Shaping an antibody Fv against a bacterial H-type lectin domain protein

The starting design is an antibody Fv that sits across several loops and neighbouring strands of its target, a bacterial H-type lectin domain protein. Every structure and binding outcome here is a computed prediction, with nothing measured at the bench.

The target sequence: MQYVTPFTSAARTTTGNSGDLSNKQHRGLHLVIDATAATSTPSVVFTIQGKDPVSGQYYTILASAAITGVSTTVLRVYPALTAAANATANDVLPQTWRVLATHGNANSLTYSVSACLIN

The starting design: VH: QVQLVQSGAEVKKPGSSVKVSCKASGYTFTEYPMHWVRQAPGQGLEWIGVIYIFPDNTAYNQKFKGRATITADKSTSTAYMELSSLRSEDTAVYYCARQALEEEEGAGAFDVWGQGTLVTVSS VL: QIQLTQSPSSLSASVGDRVTITCSASSSSDYFYWYQQKPGKAPKAWIYKVSNLVSGVPSRFSGSGSGTDYTLTISSLQPEDFATYYCQQRDGDTWTFGGGTKVEIK

Here is the predicted structure of the unmutated complex.
Amino acid sequence: MQYVTPFTSAARTTTGNSGDLSNKQHRGLHLVIDATAATSTPSVVFTIQGKDPVSGQYYTILASAAITGVSTTVLRVYPALTAAANATANDVLPQTWRVLATHGNANSLTYSVSACLIN
Amino acid sequence: QVQLVQSGAEVKKPGSSVKVSCKASGYTFTEYPMHWVRQAPGQGLEWIGVIYIFPDNTAYNQKFKGRATITADKSTSTAYMELSSLRSEDTAVYYCARQALEEEEGAGAFDVWGQGTLVTVSS
Amino acid sequence: QIQLTQSPSSLSASVGDRVTITCSASSSSDYFYWYQQKPGKAPKAWIYKVSNLVSGVPSRFSGSGSGTDYTLTISSLQPEDFATYYCQQRDGDTWTFGGGTKVEIK
């Protein structure tokens, strides 16, 4: 099991990404989004993306619902899961992946994102 | 390379509408907010509004609320700004501008601008 | 609602002069930016988040401020610096530009 932290806890008002993360030996991902404070009503969608090593293009594996306040949200990517929108993907975790945090307004959300890579 | 290319100049009569396009290339269109800014001849910059292309959310300068409509077409990577009920004081150069992401240099600033579209409203 | 009062509206200066442009906000924000615009061109991002220079901006430029008062300073004015400078503040989902400062050759 490998533990990574795509986003350390911080207040954010602008879309950002984790940068490219490596997956050497794992099939899946257990990702925790921990939102601990909000100002007004933010709207942040967290997207697990893969990267095509040939073209450099990112593609979507799984996206959360919009996170609008204090909450804890879990996303799971693993082969043979029953797929459910905003929660689980029946998919493999590719060799290069990242997390994109897309802000739908300028309101602040304080969050961290942590992940366990699952064999 | 990142580029914003706008539609050509327009001449309009008072009371009509104009729709300016802004085609983005060289980056992932849906990841960046797109702003619209205008500049009347000899005047300063005036912010019109923004679209967060995903999840398709907009915010407007209160001055333009009810007259300005900002949209985006994800399939063509093109943003639009429509201004209705045109008056002579709407004569300006209209710019689209991309907002830089938090991890990028220039974070939060309008880092890439279109070339501008002159809209002339004359009776 | 944020109001930005930028001063002066114009100034004349000689090459080598120290130039200071001020921008006063009606409320505080760390989301404060400066843009340079030359005639017939789109604005260029110049300074972001109060004091950070955009890549390629000469080190003679600096930004400072806190609370409601912000400045852009050019330590030694060069011929290529003659332009109009705009401050900008973000407050929530509202962006506001200052009125601009035209810097001209004396």

Binder residues are marked HC for heavy chain or LC for light chain, and numbered sequentially along each chain. In CDR-H1, HC Glu31 forms a salt bridge with target Arg98 and rests against Leu100. In CDR-H2, HC Phe54 covers target Val45 and Thr102, while HC Tyr52, Pro55 and Asn57 gather around the target's Gly104 loop. CDR-H3 follows the target from Thr14 to Asn17, and the light chain reaches target Thr13, Asn105 and Ala106. Each mutant is made from, and compared with, the working design, meaning the best so far.

What happens when HC L101N exchanges a hydrophobic CDR-H3 side chain for an amide? Predicted affinity rises sharply, and this mutant becomes the working design. The asparagine lies against target Thr15 as the leucine did, and nearby HC Glu103 now also packs against target Asn17. A polar residue of similar size may suit this polar loop better, though the contacts change little for so large a gain.

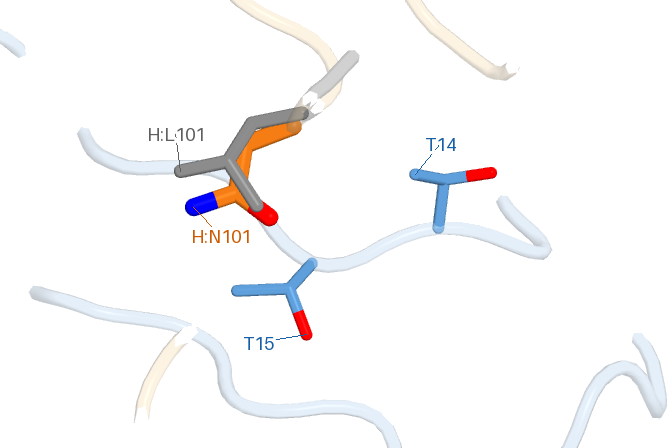
HC L101N beside target Thr14 and Thr15, with the old side chain in gray, the new one in orange and target residues in blue. Dashes in these pictures mark polar contacts in a single prediction; the text follows the consensus of the predictions, so the two can differ.

How does an amide fare next door, in HC E102N? Predicted affinity is far lower. HC Glu102 lies against target Thr14 and makes a backbone-to-backbone hydrogen bond with Thr15. The mutant cannot be placed reliably on the target, so there are no new contacts to read. Asparagine offers the same backbone groups, which suggests that glutamate's length or charge matters.

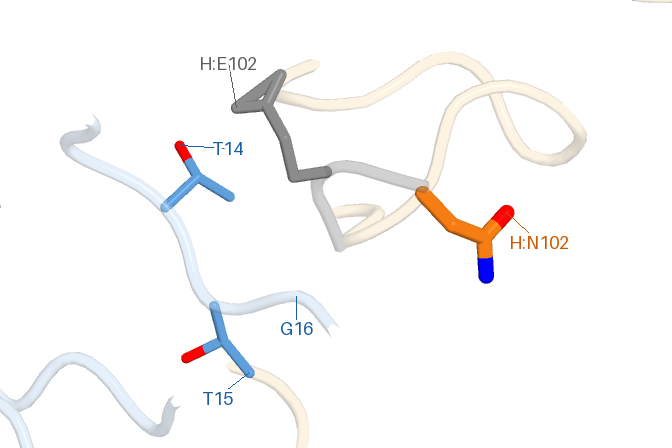
HC E102N laid onto the earlier pose, with target Thr14, Thr15 and Gly16.

What about a small hydroxyl side chain there, with HC E102S? Predicted affinity falls steeply, and glutamate stays. Again no dependable bound arrangement emerges. Serine and asparagine are both polar, but shorter than glutamate and neutral, so polarity alone seems insufficient. These mutants cannot separate the loss of reach from the loss of charge.

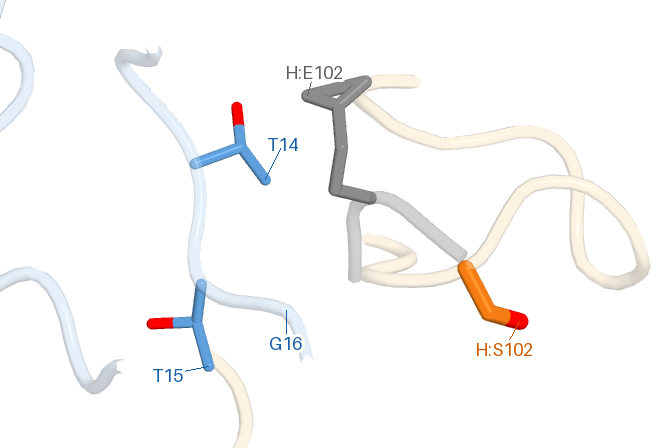
HC E102S superimposed on the earlier pose, near target Thr14, Thr15 and Gly16.

What does LC G92Y do by adding an aromatic ring to CDR-L3? It sends predicted affinity far lower, so glycine is kept. LC Gly92 only grazes target Ala106, and with tyrosine the binding position becomes uncertain. There may be no room for a ring, or the loop may need a backbone shape that glycine adopts most easily.

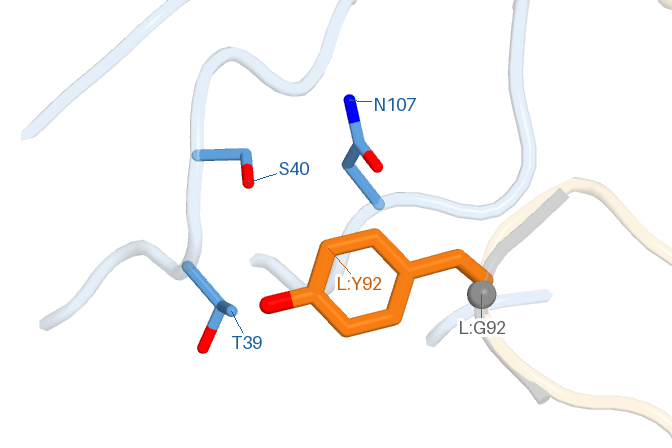
LC G92Y laid onto the earlier pose, with target Thr39, Ser40 and Asn107.

And if tyrosine replaces a long, charged residue in that loop, as in LC R90Y? The fall in predicted affinity is large, and the substitution is dropped. LC Arg90 hydrogen bonds to target Thr13 and lies against both Thr13 and Ala106, whereas the mutant has no trustworthy placement. A flexible arginine can plausibly span these separate stretches of the target in a way a rigid ring cannot.

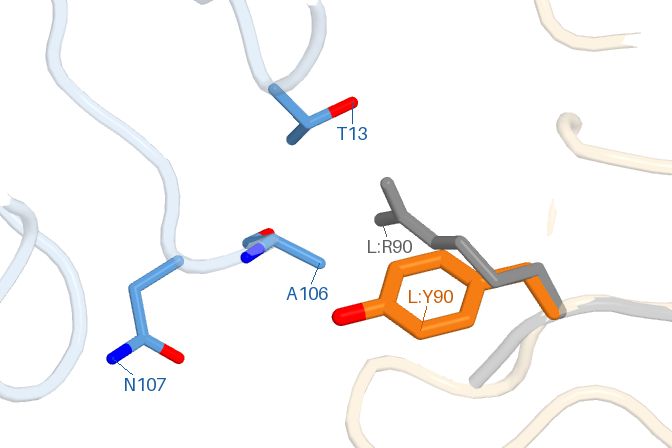
LC R90Y overlaid on the earlier pose, beside target Thr13, Ala106 and Asn107.

What follows from removing a CDR-H2 side chain altogether, with HC Y52G? Predicted affinity falls a long way, and tyrosine remains. HC Tyr52 rests on target Gly104 and Asn105 and hydrogen bonds to the backbone of Ala106. With glycine, the complex is too uncertain to interpret. A flat ring suits the exposed backbone around a target glycine, and removing it probably leaves that surface uncovered.

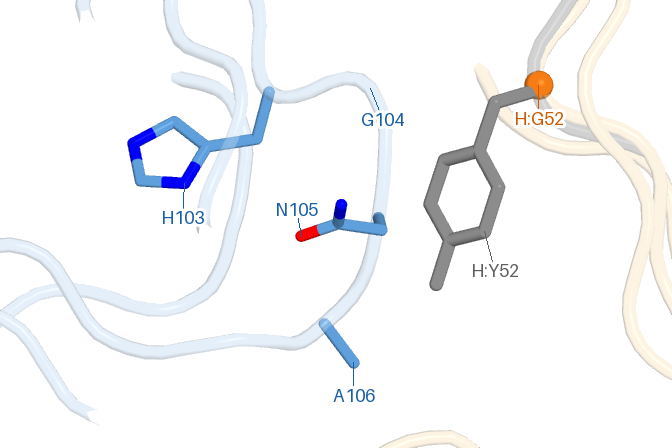
HC Y52G laid onto the earlier pose, facing target His103 through Ala106.

What if prolines in CDR-H1 and CDR-H2 change together, in HC P33D/P55F? Predicted affinity is much higher, and both substitutions join HC L101N in the working design. HC Pro55 touched only target Gly104, but phenylalanine spreads over Ser43, Val44, Val45, Thr102, His103 and Gly104. HC Pro33 had no consistent contact, and aspartate just brushes target Thr15 and His103. Elsewhere, the hydrogen bond from LC Arg90 to target Thr13 shifts to that residue's backbone, and LC Asp93 gains packing against target Ala106. The ring's broad coverage is a tempting explanation, but neither substitution is tested alone, so the credit belongs to the pair.

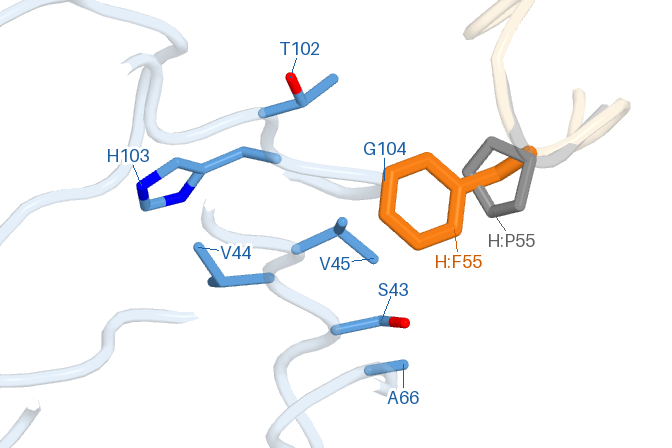
HC P55F with target Ser43 through Val45, Ala66 and Thr102 through Gly104.

How does HC Y52A/F55Y fare, removing one ring and adding a hydroxyl to another? Predicted affinity is far lower, and neither substitution is kept. In the working design, HC Tyr52 covers target Gly104 and Asn105, while HC Phe55 covers the adjoining patch. The mutant finds no reliable seat. Losing the ring at HC position 52 could be enough, given the glycine result, so the added hydroxyl's effect remains unknown.

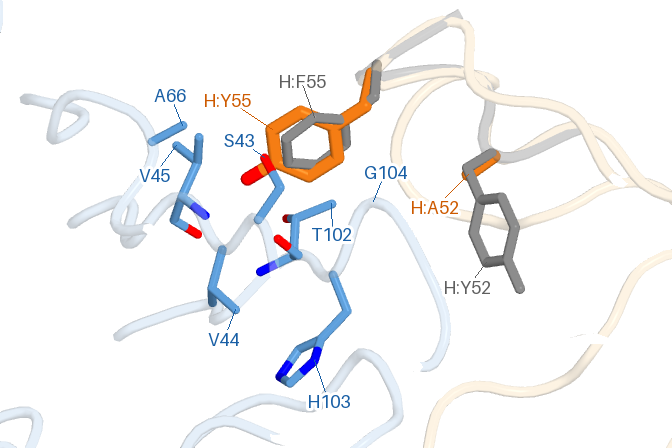
HC Y52A/F55Y laid onto the earlier pose, with target Ser43 through Val45, Ala66 and Thr102 through Gly104.

What does a larger aromatic do in CDR-H2, with HC F54W? Predicted affinity falls sharply, so phenylalanine stays. Tryptophan meets target Val45 and Thr102 just as phenylalanine does, and the contacts do not explain the loss. Its bulkier ring system may fit these strands less comfortably.

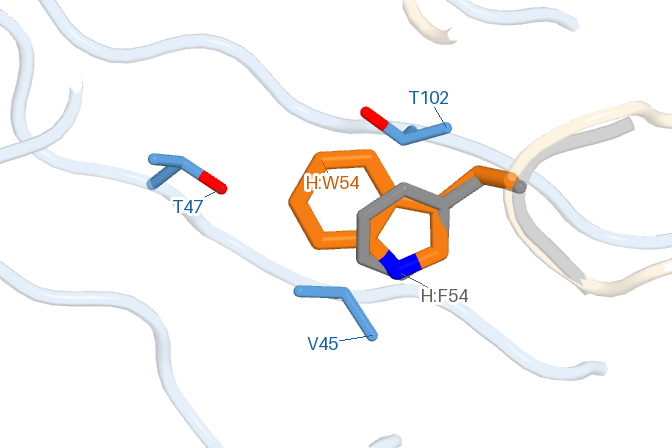
HC F54W beside target Val45, Thr47 and Thr102.

Where does HC Y52N, an amide in place of the tyrosine, take the design? To a much lower predicted affinity, leaving the working design unchanged. Tyrosine's contact with target Gly104 and Asn105 gives way to a complex with no dependable arrangement. Asparagine can hydrogen bond, but presumably lacks the surface to cover this loop.

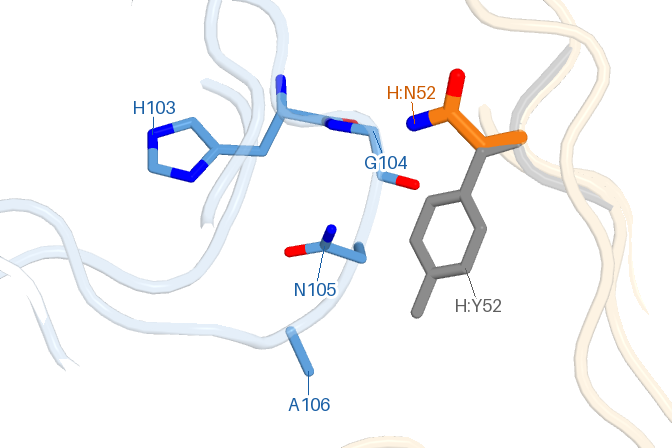
HC Y52N superimposed on the earlier pose, with target His103 through Ala106.

Back in CDR-L3, what comes of a ring without a hydroxyl, LC G92F? Predicted affinity falls heavily, and glycine again stays. Glycine's faint touch on target Ala106 is replaced by an unresolved binding position. Since phenylalanine and tyrosine fare alike, bulk or lost backbone freedom is a likelier cause than the hydroxyl.

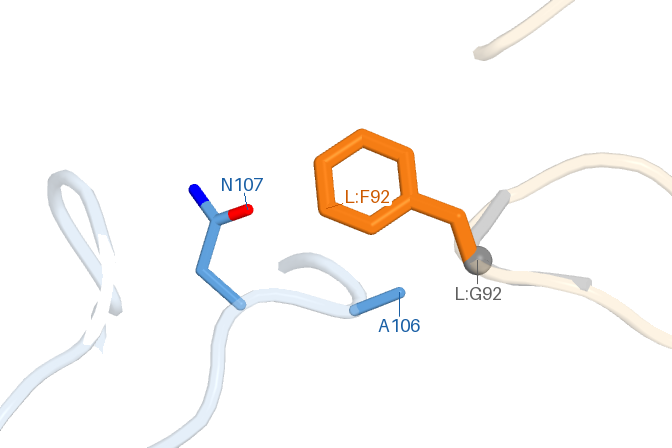
LC G92F overlaid on the earlier pose, near target Ala106 and Asn107.

What happens with a smaller, more polar ring, in HC Y52H? Predicted affinity is far lower, and the mutant is set aside. Histidine still lies on target Gly104 and Asn105. HC Glu102 even gains a hydrogen bond to target Thr14, and LC Arg90 gains packing and a hydrogen bond at target Thr13. These contacts do not account for the fall, but every replacement tried here is smaller than tyrosine, suggesting that its full size matters.

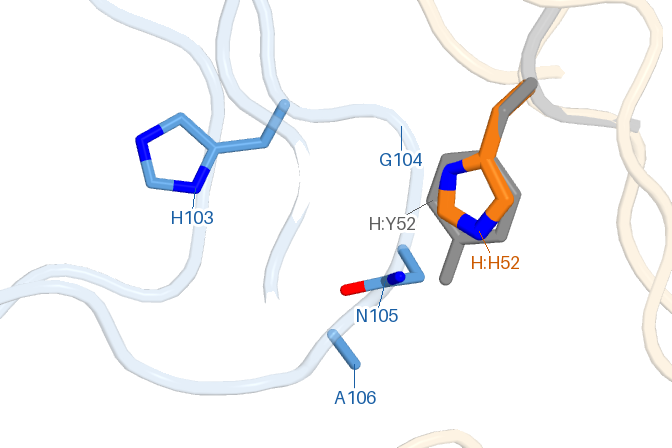
HC Y52H facing target His103 through Ala106.

How does the interface respond when LC D93F trades a CDR-L3 carboxylate for a hydrophobic ring? Predicted affinity falls by a wide margin, so aspartate is retained. LC Asp93 touches target Ala106 and hydrogen bonds to its backbone, while phenylalanine lies against Asn107 instead. LC Arg90 also loses its hydrogen bonds to target Thr14 and the Thr13 backbone. LC Tyr31 and Arg90 gain packing on target Thr13, and HC Glu102 hydrogen bonds to target Thr14, but these apparently cannot make up for the light chain's lost polar contacts.

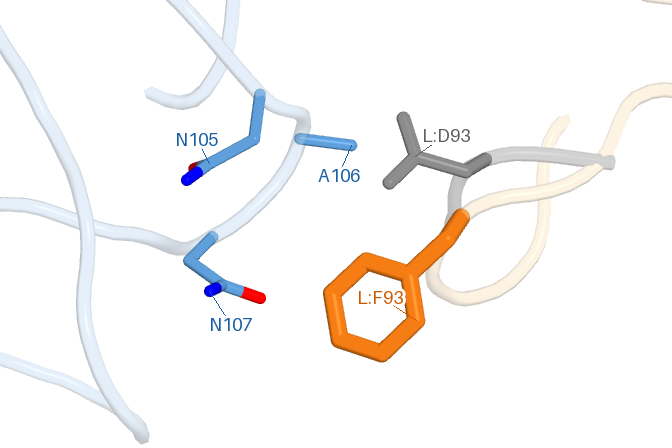
LC D93F beside target Asn105, Ala106 and Asn107.

What about shrinking a bulky CDR-L3 residue, with LC W95T? Predicted affinity rises, and the substitution is carried forward. Neither tryptophan nor threonine makes lasting contact with the target. HC Glu102 gains a hydrogen bond to target Thr14, while LC Arg90 loses its bonds to target Thr14 and the Thr13 backbone, and LC Asp93 loses its packing on target Ala106. The same HC Glu102 bond appears in mutants that fare badly, so it is no sufficient explanation. The effect may be indirect, through how the binder's loops settle together.

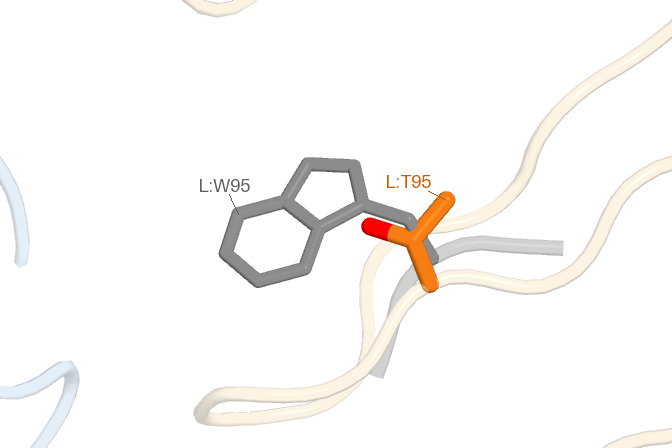
LC W95T, with no target residue near enough to be drawn.

The best design overall combines HC P33D/P55F/L101N with LC W95T. Its predicted affinity is far higher than that of the starting design, and its interface is modelled with confidence.

The final design: VH: QVQLVQSGAEVKKPGSSVKVSCKASGYTFTEYDMHWVRQAPGQGLEWIGVIYIFFDNTAYNQKFKGRATITADKSTSTAYMELSSLRSEDTAVYYCARQANEEEEGAGAFDVWGQGTLVTVSS VL: QIQLTQSPSSLSASVGDRVTITCSASSSSDYFYWYQQKPGKAPKAWIYKVSNLVSGVPSRFSGSGSGTDYTLTISSLQPEDFATYYCQQRDGDTTTFGGGTKVEIK

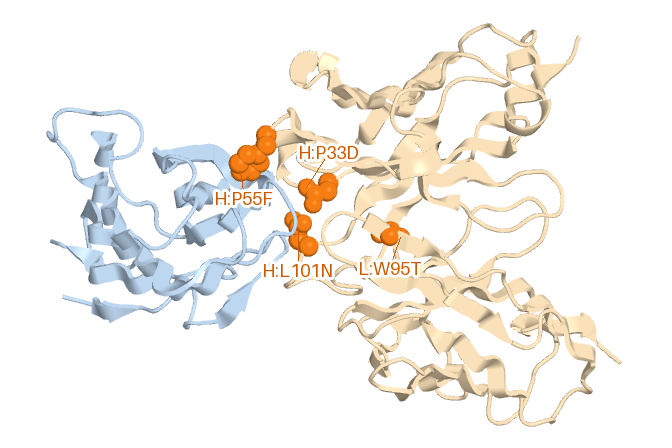
The whole final complex, with the target in pale blue, the binder in pale orange and side chains that differ from the start as orange spheres.

So what does this target want from a binder? The predictions favor aromatic cover over its Val45, Thr102 and Gly104 region, supplied by HC Tyr52, Phe54 and Phe55, the last introduced together with HC Asp33. Along the target's Thr14 to Asn17 loop they favor polar residues, namely asparagine at HC 101 and the long, acidic glutamate at HC 102. In the light chain they favor Asp93 hydrogen bonding to the backbone of target Ala106, along with glycine at 92, arginine over tyrosine at 90 and threonine over tryptophan at 95. HC Glu31, Asn57 and Glu103 add polar links to target Arg98, Gly104 and Asn17 respectively, though no alternatives are tested there.

The predictions argue against shrinking HC Tyr52, enlarging HC Phe54, replacing HC Glu102 with a short neutral residue, or placing aromatic rings at LC positions 90, 92 and 93.